User: What chemical problem does this site pose? The target is a bacterial EndoU nuclease domain-containing protein from Bacillota, possibly just one domain of it, and the binder is a nanobody.

Target: MLGGALDLTGAGGAKLDKTLMKELAESGVKYNADDVVMITKTVDGKLLWLEKGNASSGLKHIVDGHAVHFADKGITDIPSLLNKVLNTTPIKTGSSAKGLYADYLINGIKYRVAYGTNGYIVSFYPID

Starting nanobody: EVQLVESGGGLVQAGGSLRLSCVASGINSDLDYMAWYRQPPGNERDWVATIINDKKSYADSVKGRFTVSRDNAKNTLYLQMNSLEPEDTATYYCWDFLRLIWGQGTLVTVSS

The predicted pose of the binder on its target:
Amino acid sequence: MLGGALDLTGAGGAKLDKTLMKELAESGVKYNADDVVMITKTVDGKLLWLEKGNASSGLKHIVDGHAVHFADKGITDIPSLLNKVLNTTPIKTGSSAKGLYADYLINGIKYRVAYGTNGYIVSFYPID
Amino acid sequence: EVQLVESGGGLVQAGGSLRLSCVASGINSDLDYMAWYRQPPGNERDWVATIINDKKSYADSVKGRFTVSRDNAKNTLYLQMNSLEPEDTATYYCWDFLRLIWGQGTLVTVSS
Repeated sequence: MLGGALDLTGAGGAKLDKTLMKELAESGVKYNADDVVMITKTVDGKLLWLEKGNASSGLKHIVDGHAVHFADKGITDIPSLLNKVLNTTPIKTGSSAKGLYADYLINGIKYRVAYGTNGYIVSFYPID
Repeated sequence: EVQLVESGGGLVQAGGSLRLSCVASGINSDLDYMAWYRQPPGNERDWVATIINDKKSYADSVKGRFTVSRDNAKNTLYLQMNSLEPEDTATYYCWDFLRLIWGQGTLVTVSS
């Protein structure tokens, strides 16, 4: 189970990789460095990051729409789970009018990650 | 730096009531995206309730008996627990979904 005993400390949450944060800083994309809560590279090398965000995108958007879905599955530290998910091979990828997405299967649970072409993570939630 | 401190736990007889508090300390400690969890002795931590902005949600085992609320002027999250049962015995924790922090926990023991 993700998040259980490891998330009991006051120091929970994903640690930001300093090399990846430097890569983001040098990329020229707009982002709010103080608001970044997760950054990783996918298995195919794309840099993705999650900010605290707002009602439309990022962690606030994820929690506003899906906190109960995660809670029902025993998940508390959403950015740490997202980091783990993004380091696996997706089962499906695609695009829509709202951007890019990738679907993952982890321990029997399907997840969708929605993100922009610049790598900004818009949303993340369990499917089904 | 924000810290969460729970209080209000204790020993109570079955059928009784307790109100737990979770006080956020530190600057800019709004509590808009919060939850209560509990860990029964020897068991995994279970979800109890969430309060996301104004929307409240509850686990089936506590629905109708527990109420989550908050007072942002006091930076305090509350859990009102009524009609307590021995299976409600646990350490209760508050969780902040945005700041990714736990409180230290407050023990509730419900005796038969």

Advisor: The site mixes nonpolar and charged side chains across helices and loops, so a binder must cover greasy surface without stranding charges away from water. All structures and binding effects here are computed, not measured. Numbering runs sequentially along each chain, not by an antibody scheme.

Initially, the binder's Tyr33, Trp47, Ile52, Asn53, Phe97 and Leu98 face the target's helical residues between Leu59 and Ala71. Its Tyr37, Trp95 and Trp102 gather around the target's loop residue Thr76.

User: If we swap in Y33Q+I52L+S57T, does the binder hold on any differently?

Advisor: Yes, it is predicted to lose hold. Gln33 hydrogen-bonds to the target's Asp64 but gives up the tyrosine's contact with Lys60. Leu52 loses the target's Val63, while Thr57 settles against Val68. The new contacts may not repay the lost packing. The start remains the running best.

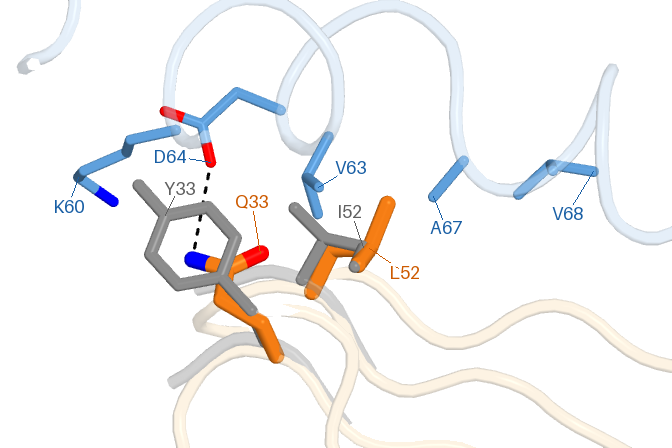
Y33Q and I52L near the target's Lys60, Val63, Asp64 and Ala67, with old side chains gray, new ones orange and target residues blue. Only one of the repeated predictions is pictured each time, with dashes for its possible hydrogen bonds; some don't hold up in repeat predictions, and the text doesn't count them.

User: Is W95Q+F97T+I101N going to bind worse?

Advisor: Yes, far worse in the prediction, with no reliable placement. In the start, Trp95 hydrogen-bonds to the target's Thr76 backbone, Phe97 covers its Val63, Ala67 and Ile78, and Ile101 has no steady contact. Smaller polar side chains probably cannot fill in for those rings.

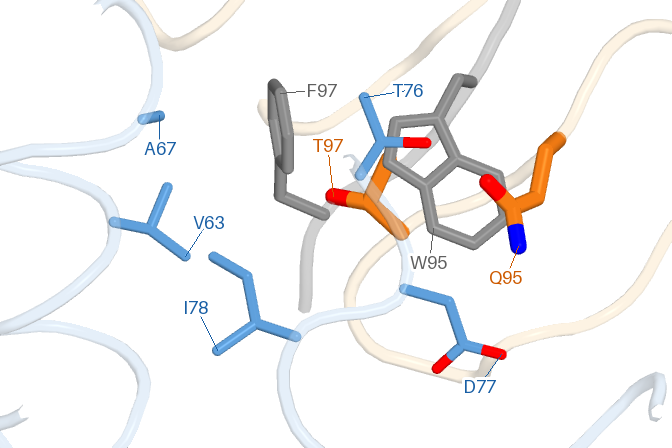
F97T and W95Q near the target's Val63, Ala67, Thr76 and Ile78.

User: If we make S57G+L98K+L100E, do we lose affinity?

Advisor: Yes, predicted affinity falls sharply, and the docking is uncertain. Charges replace leucines that lie against the target's Leu59, Lys60 and Pro79, plausibly a poor match for that hydrocarbon. The serine lost at 57 only grazes the target's Val68.

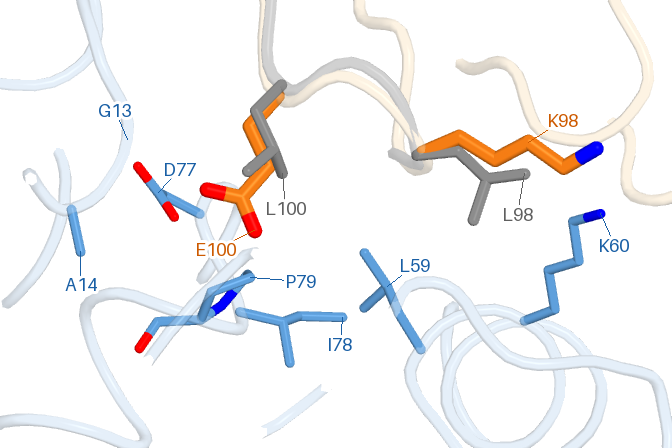
L100E and L98K, laid onto the earlier design's pose, near the target's Leu59, Lys60 and Pro79.

User: Does I52V+S57K+R99E change the binder's hold?

Advisor: Yes, it is modelled to hold better and becomes the running best. Glu99 forms a salt bridge with the target's Lys52, where arginine has no steady partner. Lys57 rests on the target's Val68, and Val52 keeps Val63 while trading Ala67 for Asp64. Charge pairing is an appealing explanation, but no substitution is isolated.

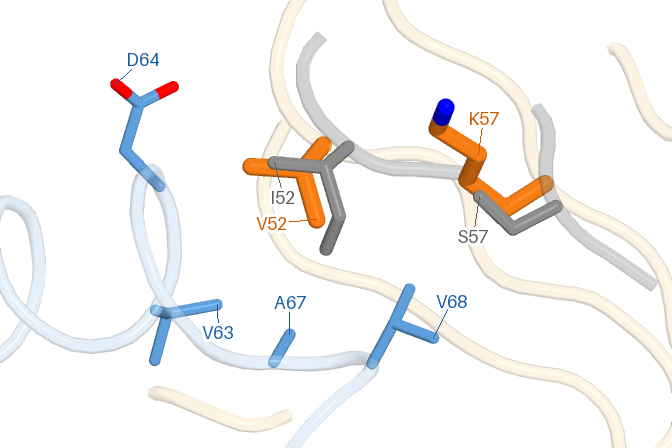
I52V and S57K near the target's Val63, Asp64, Ala67 and Val68.

User: Is N53R going to bind worse?

Advisor: No, about equally by prediction, so the running best stays. The asparagine's hydrogen bond to the target's Asp64 becomes a salt bridge. Pulling charges out of water may cost as much as pairing them returns.

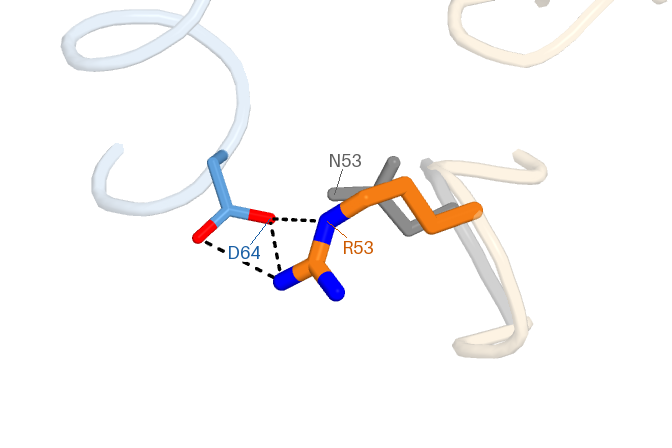
N53R beside the target's Asp64.

User: Do we lose affinity with L98V?

Advisor: No, we gain predicted affinity, and this candidate becomes the running best. The pose shifts, and Val98 keeps the target's Lys60 while exchanging Leu59 for Lys52. A compact side chain branched near the backbone may fit better against the lysines' hydrocarbon stems.

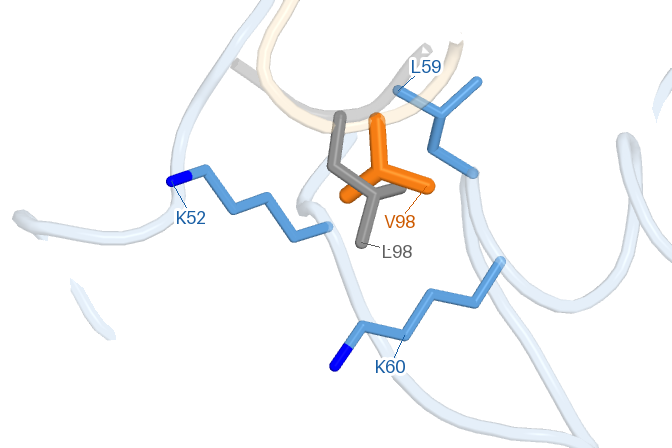
L98V near the target's Lys52, Leu59 and Lys60.

User: If we swap in Y33F+W95Y+L100D, is the hold any different?

Advisor: Yes, the computed hold is far weaker, with no trustworthy pose. Position 33 loses its hydroxyl, 95 loses the indole that bonds to the target's Thr76, and 100 puts a charge where leucine meets the target's Val37 and Pro79. The latter two look costlier, though their effects are inseparable.

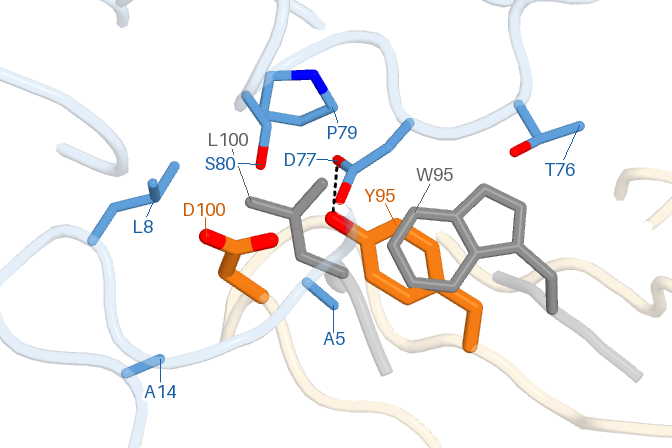
L100D and W95Y near the target's Thr76, Asp77 and Pro79.

User: Will T50Y+W95H+V98T bind worse?

Advisor: Yes, it is expected to be far worse, and its placement is unresolved. Tyrosine adds bulk where threonine just brushes the target's Val68, histidine shrinks the ring at Thr76, and Thr98 makes the contact with the target's lysines more polar. Any could contribute.

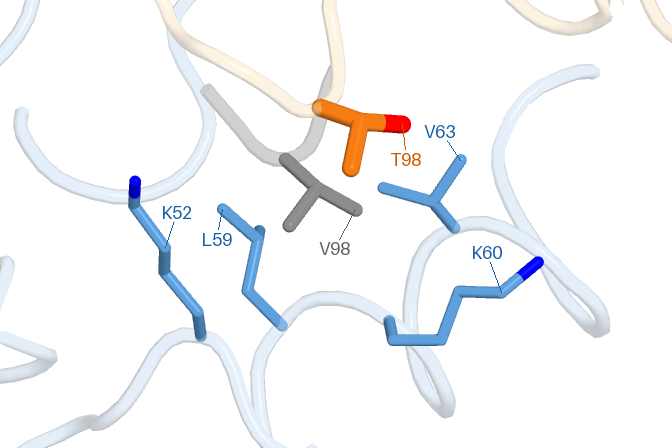
V98T near the target's Lys52, Leu59, Lys60 and Val63.

User: If we make K57W+F97P+L100I, does affinity drop?

Advisor: Yes, steeply in the prediction, with no dependable complex. Proline removes the ring covering the target's Val63 and Ala67 and may distort CDR3. The substitutions at 57 and 100 also alter side chains touching the target's Val68, Val37 and Pro79.

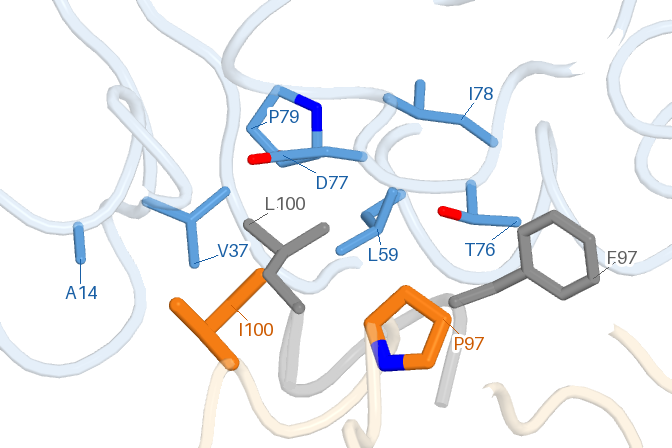
L100I and F97P near the target's Val37, Leu59, Ile78 and Pro79.

User: Does F97V alone change the hold?

Advisor: Yes, the modelled hold weakens greatly. Valine still touches the target's Val63 but loses Ala67. Being nonpolar is evidently not enough at 97, where phenylalanine's reach and flat face seem to matter.

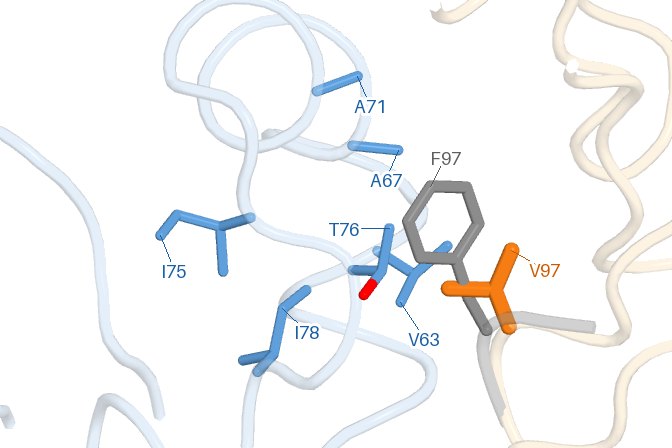
F97V near the target's Val63, Ala67 and Ile78.

User: Is Y33Q+W95Y+F97M going to bind worse?

Advisor: Yes, it is predicted to be far worse. In a shifted pose, Met97 keeps the target's Val63 and Ala67, but Tyr95 scarcely meets Thr76 and loses the backbone hydrogen bond. Gln33 again gains a bond to the target's Asp64 and loses Lys60. Keeping the contacts at 97 does not rescue this combination.

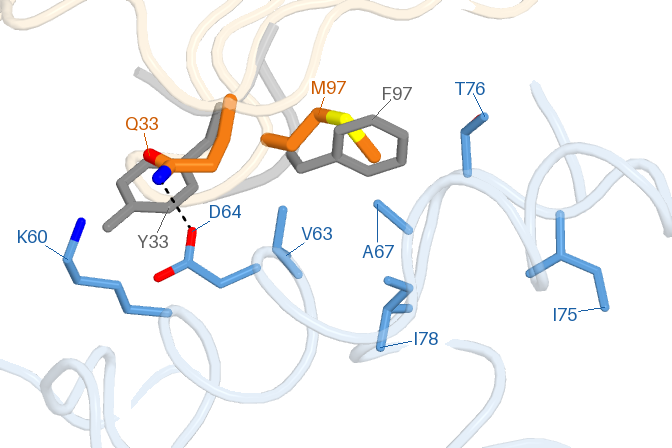
F97M and Y33Q near the target's Lys60, Val63, Asp64 and Ala67.

User: Do we lose affinity with V52R+F97H+V98Y?

Advisor: Yes, computed affinity falls heavily, and no convincing pose emerges. Bulky residues replace valines that fit against the target's Val63, Asp64, Lys52 and Lys60, while histidine brings polarity to the Val63 and Ala67 patch. Crowding and mismatched polarity are both plausible.

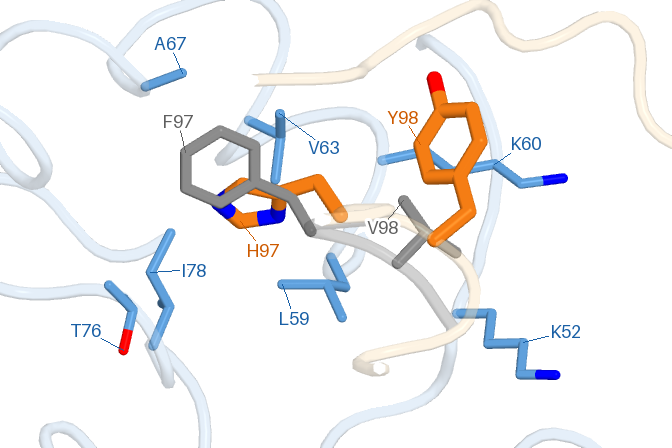
F97H and V98Y, laid onto the earlier design's pose, near the target's Lys52, Lys60, Val63 and Ala67.

User: With Val98 in place, does N53R change the hold?

Advisor: Not really; the predicted hold is about the same, and asparagine stays. Arginine again turns the hydrogen bond with the target's Asp64 into a salt bridge, suggesting that either polar partner serves.

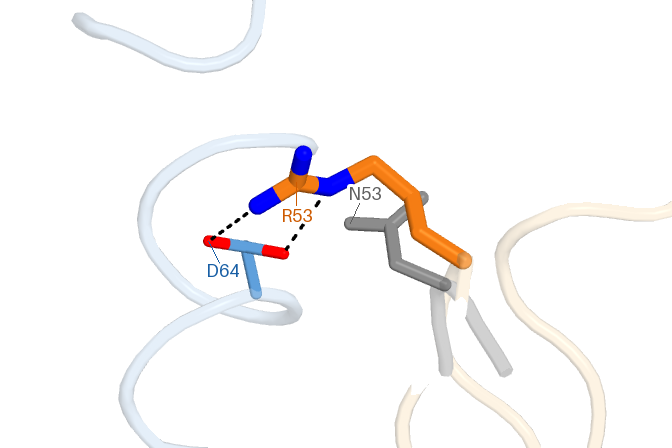
N53R next to the target's Asp64.

User: Will S29A+V98L+E99R bind worse?

Advisor: Yes, worse in the prediction. Leu98 returns to the target's Leu59 and leaves Lys52, and Arg99 forfeits the salt bridge to that same lysine. Position 29 has no steady contact either way. This fits the idea that engaging the target's Lys52 helps.

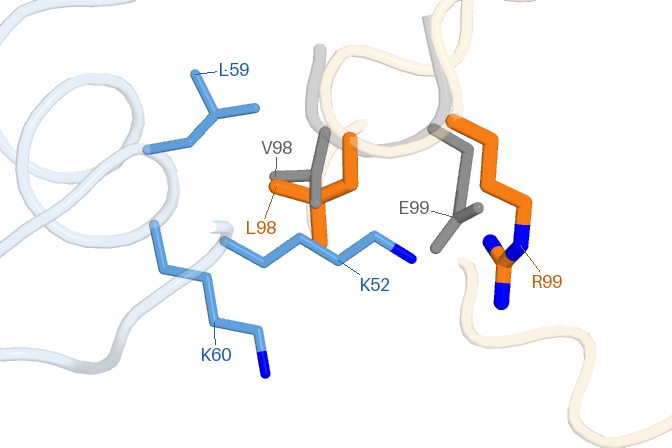
V98L and E99R near the target's Lys52, Leu59 and Lys60.

User: If we make D32L+V98L+L100P, do we lose affinity?

Advisor: Yes, expected affinity falls. Leu98 again swaps the target's Lys52 for Leu59, and Pro100 abandons Val37 and Pro79 for Asp77. Position 32 stays without a steady contact. Trp95 and Phe97 regain the target's Asp77 and Ile78, respectively, apparently without compensating.

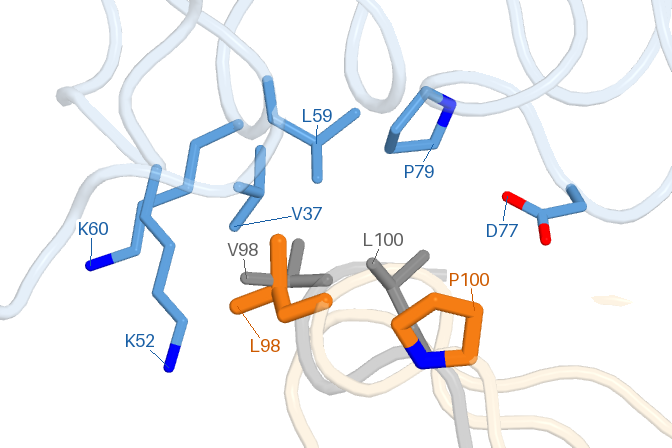
L100P and V98L near the target's Val37, Lys52, Leu59, Asp77 and Pro79.

User: If we swap in N53F+W95R+L100F, does the binder hold differently?

Advisor: Yes, its predicted hold is much poorer, and the binding geometry is uncertain. Phe53 cannot hydrogen-bond to the target's Asp64, Arg95 replaces the indole at Thr76 with a flexible charge, and Phe100 adds bulk where leucine meets Val37 and Pro79. No single cause stands out.

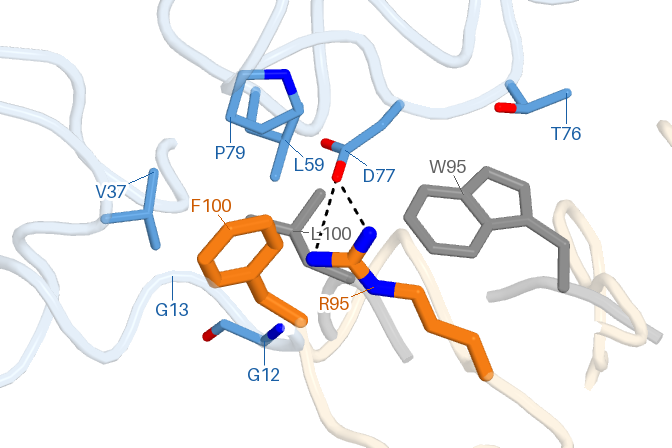
L100F and W95R near the target's Val37, Thr76, Asp77 and Pro79.

User: Is L31V+Y58P+V98I going to bind worse?

Advisor: No, it is predicted to bind better and becomes the running best. Ile98 keeps the target's Lys52 and Lys60 and adds Leu59 and Val63, perhaps because it combines valine's branching with extra reach. Trp95 picks up the target's Gly12. Positions 31 and 58 have no steady contact before or after, but could act indirectly.

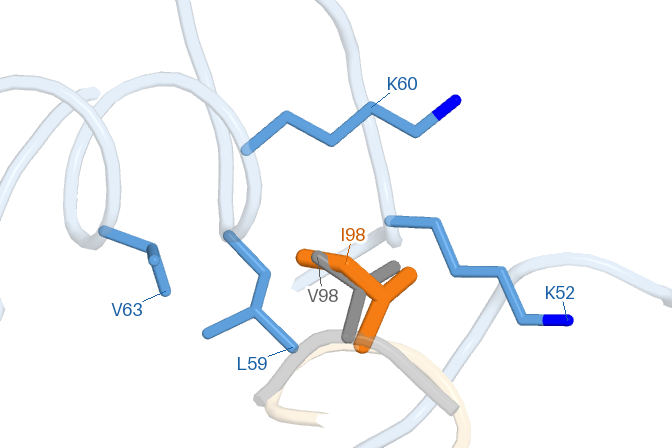
V98I near the target's Lys52, Leu59, Lys60 and Val63.

User: Which design is best overall?

Advisor: That one, carrying L31V+I52V+S57K+Y58P+L98I+R99E relative to the start. It is predicted to bind far better than the start, with a confidently modelled interface.

Final nanobody: EVQLVESGGGLVQAGGSLRLSCVASGINSDVDYMAWYRQPPGNERDWVATIVNDKKKPADSVKGRFTVSRDNAKNTLYLQMNSLEPEDTATYYCWDFIELIWGQGTLVTVSS

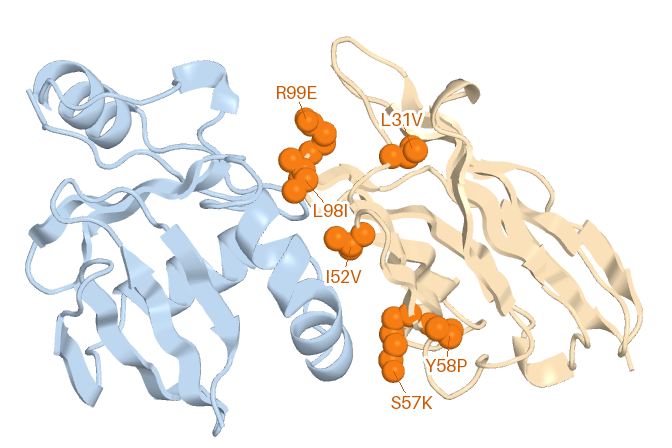
The whole final complex, target pale blue and binder pale orange, with side chains that differ from the start as orange spheres.

User: What does this target want from a binder?

Advisor: The predictions favor a nonpolar CDR3 core with polar partners around it. Phe97 covers the target's Val63 and Ala67. Trp95 lies against the target's Thr76 and bonds to its backbone; every candidate replacing it fares far worse, though always alongside other substitutions. Position 98 favors a nonpolar, beta-branched residue, valine or isoleucine, reaching the target's Lys52 and Lys60, and Leu100 covers its Pro79.

Around that core, the best design sets Glu99 against the target's Lys52, Tyr33 and Val52 against Val63, and Lys57 against Val68. Asn53 and Lys55 pair with the target's Asp64, and arginine at 53 adds no clear benefit. The clearest thing to avoid is shrinking Phe97 to valine. The combined substitutions also argue against replacing Trp95, making 98 or 100 polar or bulky, and trading nonpolar packing for an extra hydrogen bond.